This case concerns the small ribosomal subunit protein uS4 from an unclassified Candidatus Hydrogenedentes bacterium; the chain used may be a single domain of it.

Target sequence: MYYGGIMERQMRRIFDQARRLGGNTGTNLLMLLECRLDTVVWRLGFAPTIFGARQMVNHCHVLVNGQKVNIPSYLVKPGMVISIRQRSRDIAIIKNGVENPPLALPEYLQREAKSFEGKLIATPNSATIPVKFDTTSIIGFYSR

Starting binder, a 79-residue minibinder: MKIDFDKEFTDKELTKIIKYLFKKMLEILENYDKKSPAYYEVAWFLVSFGFVDSPEEIEKAKKQLKEEIEKLDKLEKEQ

Structures and outcomes alike are computed, not measured: each effect was judged by comparing how well a prediction model rated the interfaces.

## Asp6Ser and Phe51Met

The first design changed two loop residues of the starting binder, Asp6 to serine and Phe51 to methionine. The calculation neither favored nor disfavored the pair to any real degree, and the starting binder remained the current lead. Asp6 had hydrogen-bonded to the target's Asn24; Ser6 only grazed Asn24 and Gly26. Phe51 had lain against target Met7, Gln10 and Met11, and Met51 kept the two methionines but lost Gln10. Binder Phe5 gained a backbone hydrogen bond with target Gly26, which may have offset the one lost at position 6.

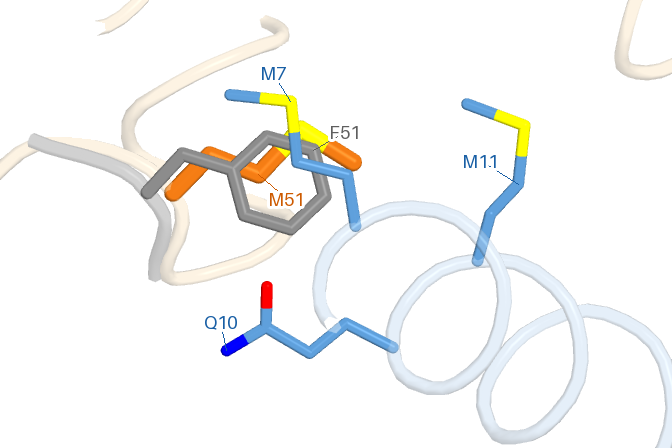
Close-up of Phe51Met with target residues Met7, Gln10 and Met11; the old side chain is gray, the new one orange and the target's residues blue. Throughout, dashed lines are the polar contacts of just the one model drawn; some don't hold up in repeat predictions, and the text doesn't count them.

## Lys16Ser, Val47Leu, Ser48Asp and Glu68Pro

This design altered Lys16 on helix 1, Val47 and Ser48 on helix 2, and Glu68 on helix 3. It was strongly disfavored by the calculation, and the starting binder stayed in the lead. The model could no longer place the binder with confidence, so only the old contacts can be read. Lys16 had none that lasted. Val47 had sat against target Ile50 and Phe51, and the backbone of Ser48 had hydrogen-bonded to target Arg36. The side chain of Glu68 had hydrogen-bonded to the target's backbone at Gly5, Ile6, Met7 and Glu8. Proline tends to disrupt a helix, which may have contributed, but the four mutations cannot be separated.

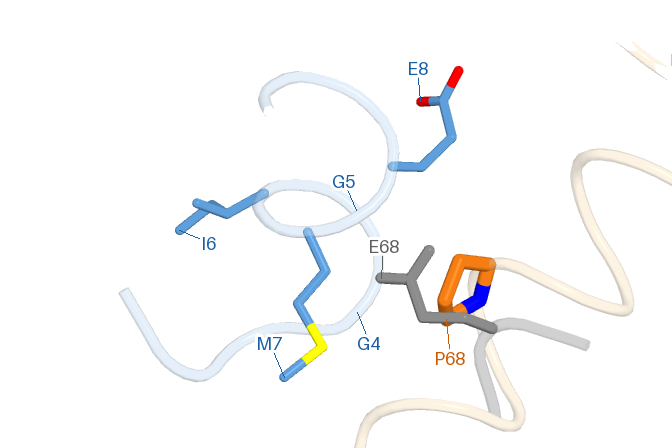
Close-up of Glu68Pro with target residues Gly4, Gly5, Ile6, Met7 and Glu8.

## Ile17Leu, Ala38Ser, Ser48Pro and Glu68Tyr

Again four positions changed: Ile17 on helix 1, Ala38 and Ser48 on helix 2, and Glu68 on helix 3. The result was a far poorer predicted binder than the current lead, which was kept. No trustworthy placement came out of the model here either. Before the change, Ile17 had touched target Phe15, Ala38 had touched nothing consistently, and Ser48 and Glu68 had made the hydrogen bonds described above. Tyrosine lacks the carboxylate of Glu68, a plausible part of the loss, though any of the other three mutations could share the blame.

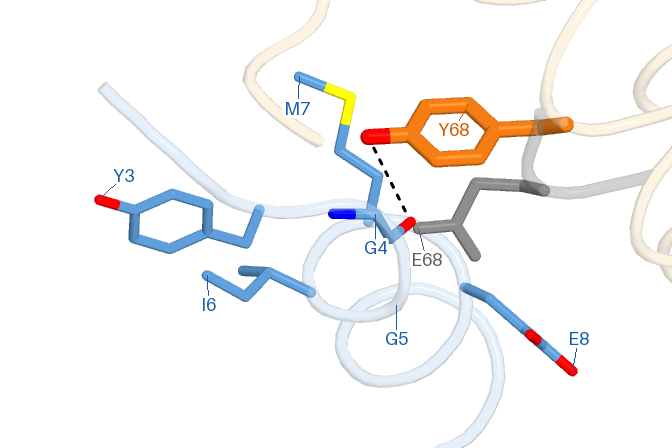
Close-up of Glu68Tyr with target residues Tyr3, Gly4, Gly5, Ile6, Met7 and Glu8.

## Tyr20His, Ala61Gly and Glu68Gln

Here Tyr20 on helix 1 became histidine, while on helix 3 Ala61 became glycine and Glu68 became glutamine. The calculation disfavored the trio by a wide margin, and the lead did not change. Tyr20 had rested on target Phe141, Ala61 had only brushed Met7, and Glu68 had held the target's backbone from Gly5 to Glu8. With the binder's position now uncertain, no new contacts can be described. Glycine loosens helices, so Ala61Gly may have weakened helix 3, but the contacts cannot settle which mutation mattered.

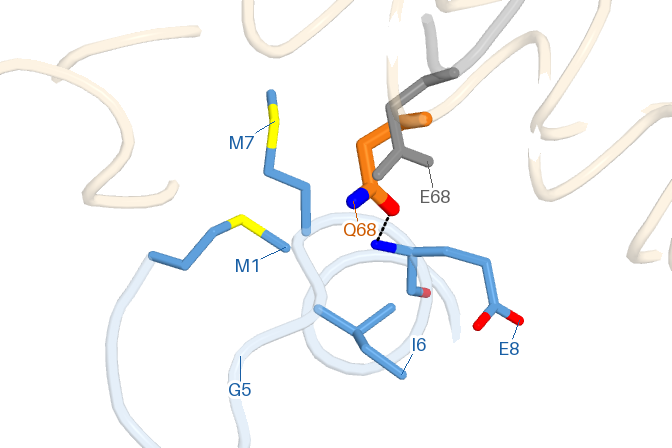
Close-up of Glu68Gln with target residues Met1, Gly5, Ile6, Met7 and Glu8.

## Glu13Asp, Tyr20Phe, Ser48Leu and Leu72Arg

This design combined two mutations on helix 1, Glu13Asp and Tyr20Phe, with Ser48Leu on helix 2 and Leu72Arg on helix 3. It was a poorer predicted binder, by a plain margin, and was not carried forward. Residue 13 touched nothing before or after. Phe20 lost Tyr20's contact with target Phe141 and merely skimmed Ile138. Leu48 gave up the backbone hydrogen bond to target Arg36 and lay against Leu33 and Arg36 instead. Arg72 formed a salt bridge with target Glu8, a sensible pairing of opposite charges. That gain evidently did not make up for the rest, perhaps because of the contacts lost at positions 20 and 48.

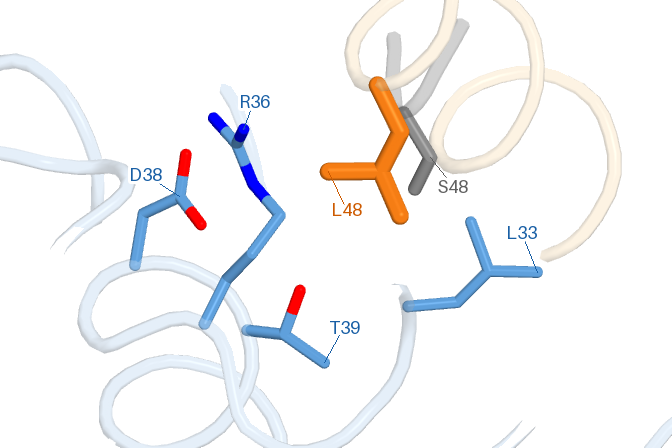
Close-up of Ser48Leu with target residues Leu33, Arg36, Asp38 and Thr39.

## Asp11Ser, Phe22Leu and Asp53Phe

Three separate sites were changed: Asp11 and Phe22 on helix 1, and Asp53 in the loop before helix 3. The calculation disfavored the combination heavily, so the starting binder still led. Asp11 had only skirted target Arg12. Phe22 had covered target Met7, Glu8 and Met11, and Asp53 had formed a salt bridge with Arg54. The new pose was too uncertain to interpret. Leucine is smaller than phenylalanine and may have covered less of the Met7 to Met11 surface, but the trio offers no way to test that alone.

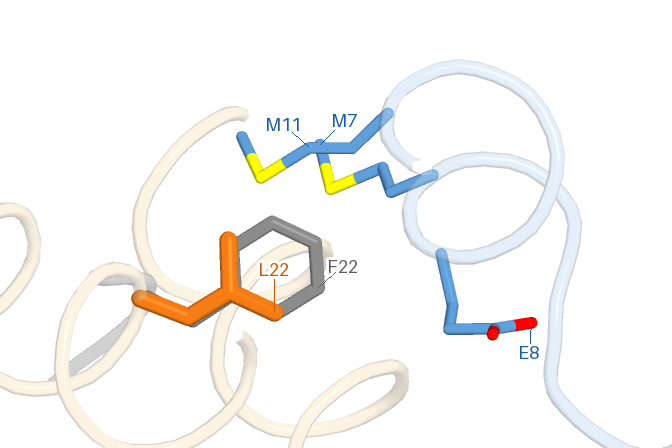
Close-up of Phe22Leu, the variant laid onto the earlier design's pose, with target residues Met7, Glu8 and Met11.

## Ile28Val, Glu41Ile, Ala43Glu and Lys71Arg

One mutation fell on helix 1 (Ile28Val), two on helix 2 (Glu41Ile and Ala43Glu) and one on helix 3 (Lys71Arg). Together they were favored by the calculation, and this design became the current lead. The binder shifted on the target. Val28 settled against target Ile139, where Ile28 had only grazed Ile138. Ile41 met Val131 and Phe141 in place of Glu41's contact with Ile138. Glu43 kept Ala43's contact with Phe51. Arg71 hydrogen-bonded to target Tyr2, touched Gly4 and formed a salt bridge with Glu8. The gain came even though Glu68 lost two of its hydrogen bonds. A likely contributor is Ile41, a nonpolar side chain facing a nonpolar patch, but the credit belongs to the group.

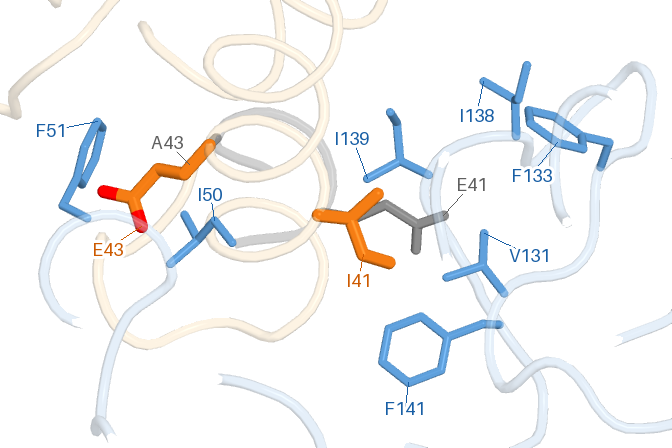
Close-up of Glu41Ile and Ala43Glu with target residues Ile50, Phe51, Val131, Phe133, Ile138, Ile139 and Phe141.

## Phe22Met and Lys24Glu

Both mutations lay on helix 1 of the new lead. The calculation rated the design about level with it, and the lead was retained. Met22 touched the same target residues as Phe22 had: Met7, Glu8 and Met11. Lys24 had leaned on target Ile138, and Glu24 made no lasting contact. Methionine is long and nonpolar, which may be why it could stand in for the ring here.

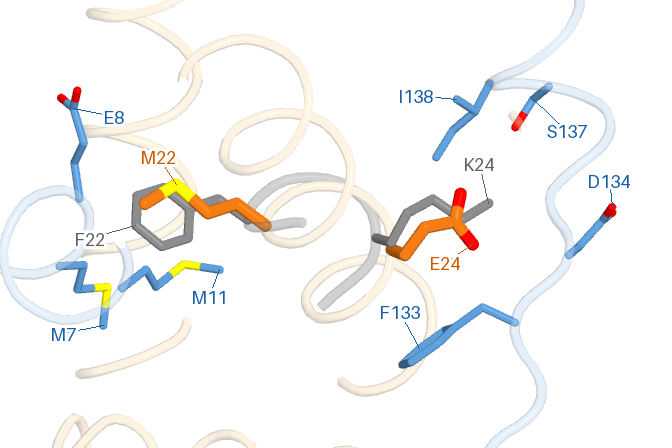
Close-up of Phe22Met and Lys24Glu with target residues Met7, Glu8, Met11, Phe133, Asp134, Ser137 and Ile138.

## Asp11Gln, Tyr40Met, Ser48Leu and Glu68Trp

This design changed Asp11 on helix 1, Tyr40 and Ser48 on helix 2, and Glu68 on helix 3. It was a much poorer predicted binder, and the lead stood. In that lead, Asp11 had formed a salt bridge with target Arg19, Tyr40 had grazed Trp42 and Arg144, and Ser48 had touched Arg36. Glu68 had hydrogen-bonded to the backbone of Ile6 and Met7, despite lying near the like-charged Glu8. The model gave no dependable new placement. Neutral glutamine cannot form Asp11's salt bridge, which is one possible cause among four.

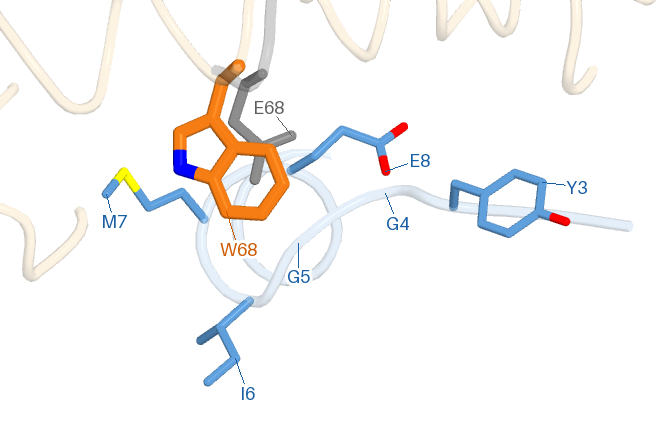
Close-up of Glu68Trp with target residues Tyr3, Gly4, Gly5, Ile6, Met7 and Glu8.

## Lys24Glu, Ser48Gly and Asp53Phe

Lys24Glu returned on helix 1, joined by Ser48Gly on helix 2 and Asp53Phe in the loop before helix 3. The design was a better predicted binder and took over as the current lead. Lys24's contact with target Ile138 disappeared, and Gly48 only brushed Leu33 and Arg36. Phe53 exchanged Asp53's salt bridge with target Arg54 for contact with the same residue. Nearby on helix 2, Trp44 and Phe45 both reached target Leu30. An aromatic ring can sit favorably against a positively charged arginine, so Phe53 may have helped, but Ser48Gly was not tested apart from it.

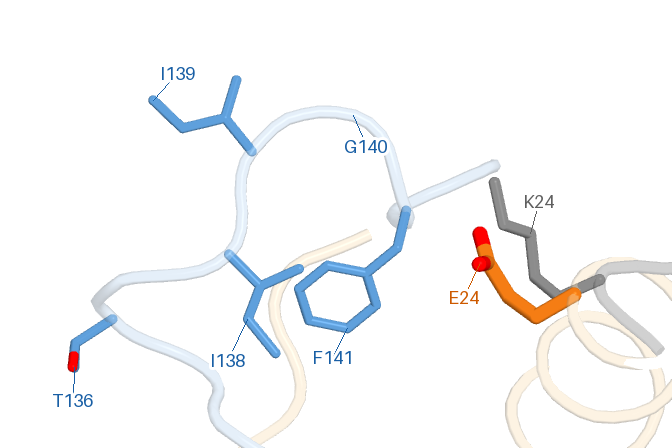
Close-up of Lys24Glu with target residues Thr136, Ile138, Ile139, Gly140 and Phe141.

## Ile18Tyr, Glu24Leu, Tyr40Phe and Val52Tyr

Two helix 1 residues, Ile18 and Glu24, changed together with Tyr40 on helix 2 and Val52 in the following loop. The calculation disfavored this design by a large margin, leaving the lead in place. Several contacts looked improved: Tyr18 kept target Met11, Arg12 and Phe15 and added Glu8, Leu24 reached Ile139, and Phe40 lay against Trp42. Tyr52, however, left target Phe51 and only grazed Arg54. The binder also shifted, and Phe5 lost its backbone hydrogen bond with Thr25 and its contacts with Gly26 and Phe133. The added bulk at positions 18 and 52 may have forced that shift.

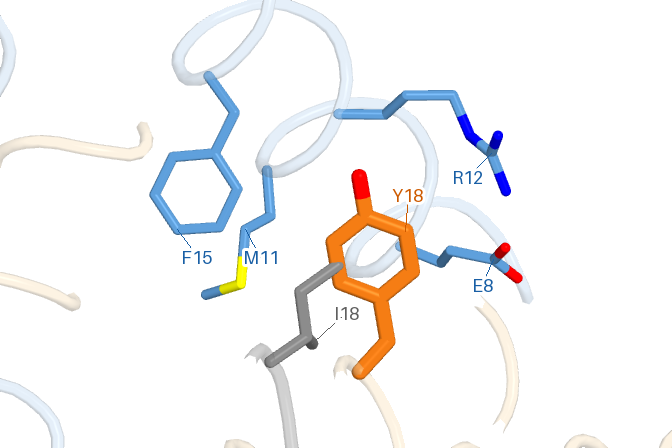
Close-up of Ile18Tyr with target residues Glu8, Met11, Arg12 and Phe15.

## Glu24Val, Phe53Leu, Leu65Tyr and Glu68Ala

The mutations fell on helix 1 (Glu24Val), in the loop before helix 3 (Phe53Leu) and on helix 3 itself (Leu65Tyr and Glu68Ala). The outcome was a far poorer predicted binder, and nothing was carried forward. Val24 gained target Ile138 and Ile139, Leu53 still touched Arg54, and Tyr65 still touched Met7. The clearest local loss was at position 68: Glu68 had hydrogen-bonded to the backbone of Ile6, Met7 and Glu8, while Ala68 only skimmed Gly4. Alanine's small nonpolar side chain cannot make such bonds, a probable but unisolated cause.

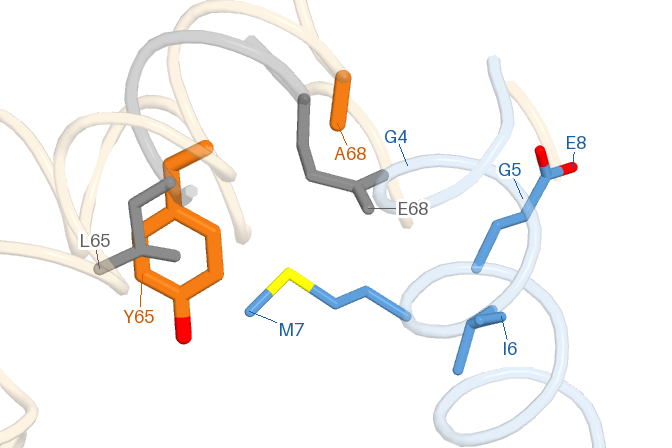
Close-up of Glu68Ala and Leu65Tyr with target residues Gly4, Gly5, Ile6, Met7 and Glu8.

## Ile3Gln, Asp11Gln, Leu21Ile and Glu43Tyr

This design changed Ile3 near the start of the chain, Asp11 and Leu21 on helix 1, and Glu43 on helix 2. It was strongly disfavored by the calculation, and the current lead held. Gln3 lost Ile3's contact with target Thr135. Gln11 hydrogen-bonded to Arg12, Ile21 moved from Phe133 to Met11 and Ile138, and Tyr43 stayed on Phe51. The binder shifted, and Phe5 lost target Phe15, Gly26 and its backbone hydrogen bond with Thr25. Replacing nonpolar Ile3 with a polar residue may have loosened this end of the binder, though the four were never tried apart.

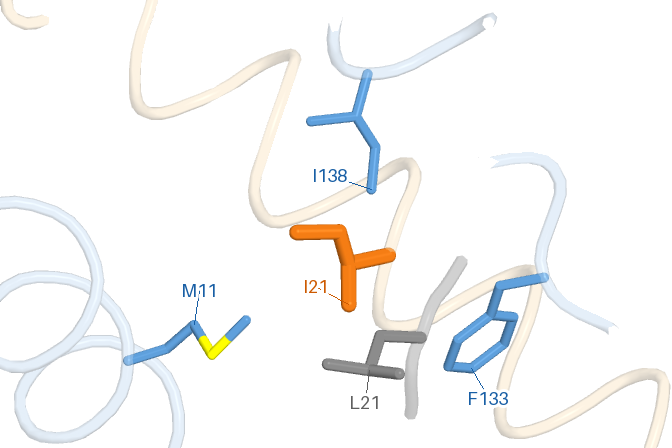
Close-up of Leu21Ile with target residues Met11, Phe133 and Ile138.

## Phe9Ile, Asp11Glu and Phe45Val

Phe9 in the first loop, Asp11 on helix 1 and Phe45 on helix 2 were changed together. The calculation found practically no difference, and the lead was left as it was. Ile9 moved from target Thr25 to Phe15. Glu11 formed a salt bridge with Arg12, which Asp11 had only grazed. Val45, much smaller than phenylalanine, lost target Leu30 and Leu33. The new salt bridge may have balanced that loss.

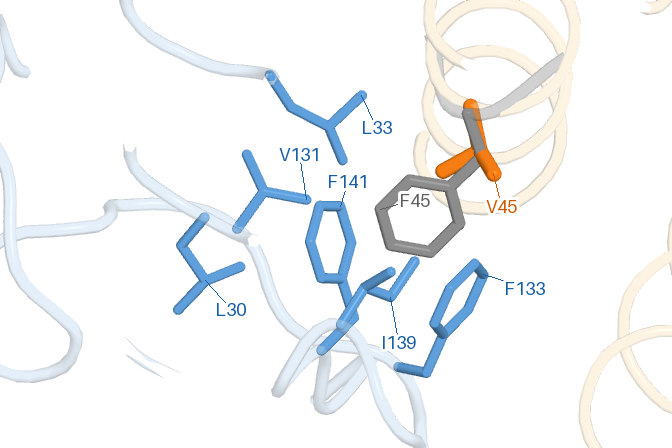
Close-up of Phe45Val with target residues Leu30, Leu33, Val131, Phe133, Ile139 and Phe141.

## Phe51Met and Ala61Gln

Phe51Met was tried again, now with Ala61Gln on helix 3. This was a poorer predicted binder than the lead and was dropped. Gln61 made firmer contact with target Met7 than Ala61 had, but Met51 kept only Met7, losing Gln10 and Met11. Phe49 also lost its backbone hydrogen bond to Gln10. Methionine lacks the broad ring of phenylalanine, which may explain the thinner coverage.

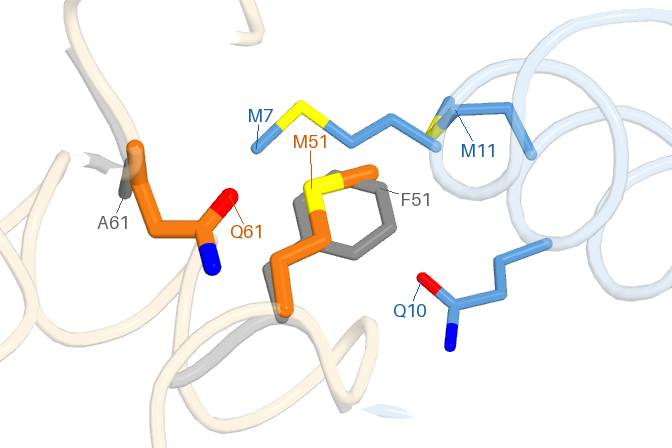
Close-up of Phe51Met and Ala61Gln with target residues Met7, Gln10 and Met11.

## Asp4Thr and Gly48Arg

One mutation lay in the first loop and the other on helix 2. The pair was disfavored by the calculation to a large degree, and the lead remained. Residue 4 touched nothing before or after. Arg48 lay against target Leu33 and Arg36, where Gly48 had merely brushed them, but this set two positive charges close together. The binder shifted, and Phe5 lost most of its contacts. Repulsion between Arg48 and target Arg36 is a reasonable explanation.

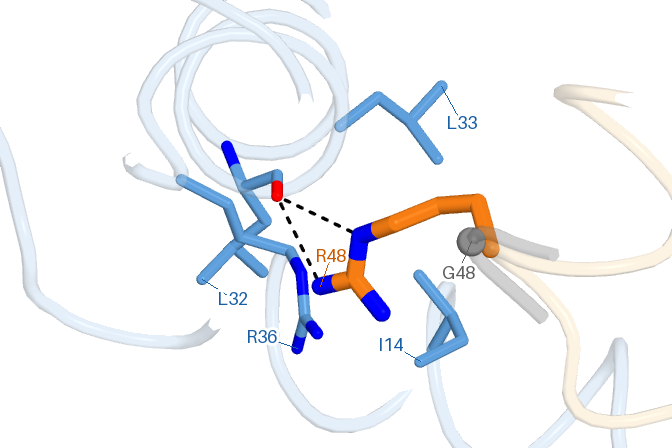
Close-up of Gly48Arg with target residues Ile14, Leu32, Leu33 and Arg36.

## Asp6Asn and Phe9Leu

Both mutations sat in the first loop of the binder. The design was favored by the calculation and became the current lead. Asn6 kept Asp6's hydrogen bond to target Asn24. Leu9 lost Phe9's contact with Thr25, and Phe5 no longer touched Phe15. The contacts therefore do not explain the improvement, and neither mutation can be credited alone.

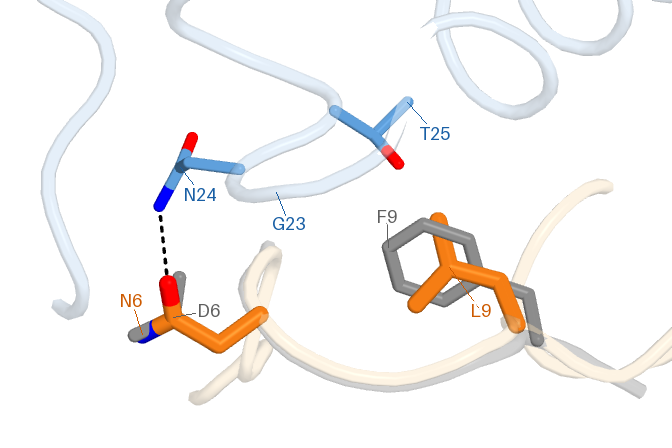
Close-up of Asp6Asn and Phe9Leu with target residues Gly23, Asn24 and Thr25.

## Phe5Ile and Glu24Leu

This design changed Phe5 in the first loop and Glu24 on helix 1. It was a plainly poorer predicted binder, and the lead was kept. Phe5 had shared a backbone hydrogen bond with target Thr25 and covered Thr25, Gly26 and Phe133; Ile5 only grazed Thr25. Leu24 made no lasting contact, where Glu24 had skimmed Ser137, Ile138 and Ile139. Isoleucine is smaller than phenylalanine and probably filled less of the space beside Thr25.

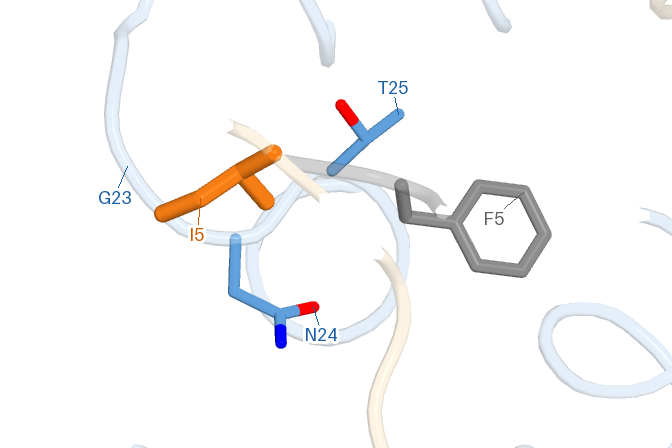
Close-up of Phe5Ile, the old binder laid onto the new pose, with target residues Gly23, Asn24 and Thr25.

## The overall best

The best design overall was the one that introduced Asp6Asn and Phe9Leu, on top of Ile28Val, Glu41Ile, Ala43Glu, Lys71Arg, Lys24Glu, Ser48Gly and Asp53Phe. It was a far better predicted binder than the starting design.

Final sequence: MKIDFNKELTDKELTKIIKYLFKEMLEVLENYDKKSPAYYIVEWFLVGFGFVFSPEEIEKAKKQLKEEIERLDKLEKEQ

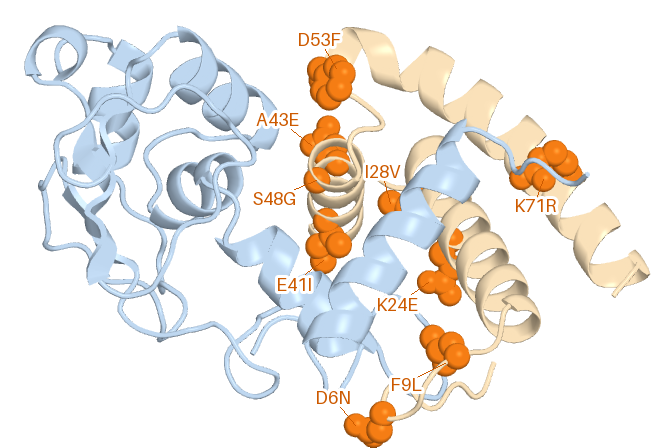
The whole final complex, with the target pale blue, the binder pale orange and the side chains that differ from the start shown as orange spheres.

## What this target wants from a binder

The predictions favor a binder that covers the target's nonpolar helical surface with large nonpolar side chains. Trp44, never changed, sits at the center, touching target Leu30, Leu33, Trp42 and Ile50 and hydrogen-bonding to Thr39. Phe5 belongs beside Thr25 and Gly26; isoleucine there came with a loss. Phe51 suits Met7, Gln10 and Met11, and methionine in its place was neutral once and worse once, each time alongside another mutation. At position 22, a side chain that covers Met7, Glu8 and Met11 is needed: phenylalanine served, methionine was tolerated, and leucine appeared only in a failed group.

Polar groups matter at the edges. Glu68 hydrogen-bonds to the target's backbone around Ile6 to Glu8. Proline, tyrosine, glutamine, tryptophan and alanine there all came with large losses, always in company, so keeping glutamate is the cautious choice. Position 6 favors a side chain that can hydrogen-bond to Asn24, with asparagine in the best design, although serine cost little in the one pair that included it.

Isoleucine at 41, facing Val131, and phenylalanine at 53, against Arg54, both arrived in favored groups, though phenylalanine at 53 had also appeared in an earlier disfavored one. Position 48 appears to want something small: glycine is in the best design, while aspartate, proline, leucine and arginine all appeared in disfavored ones. Above all, avoid placing positive charge beside target Arg36, and be wary of contacts gained at the price of a shifted pose that pulls Phe5 from its place.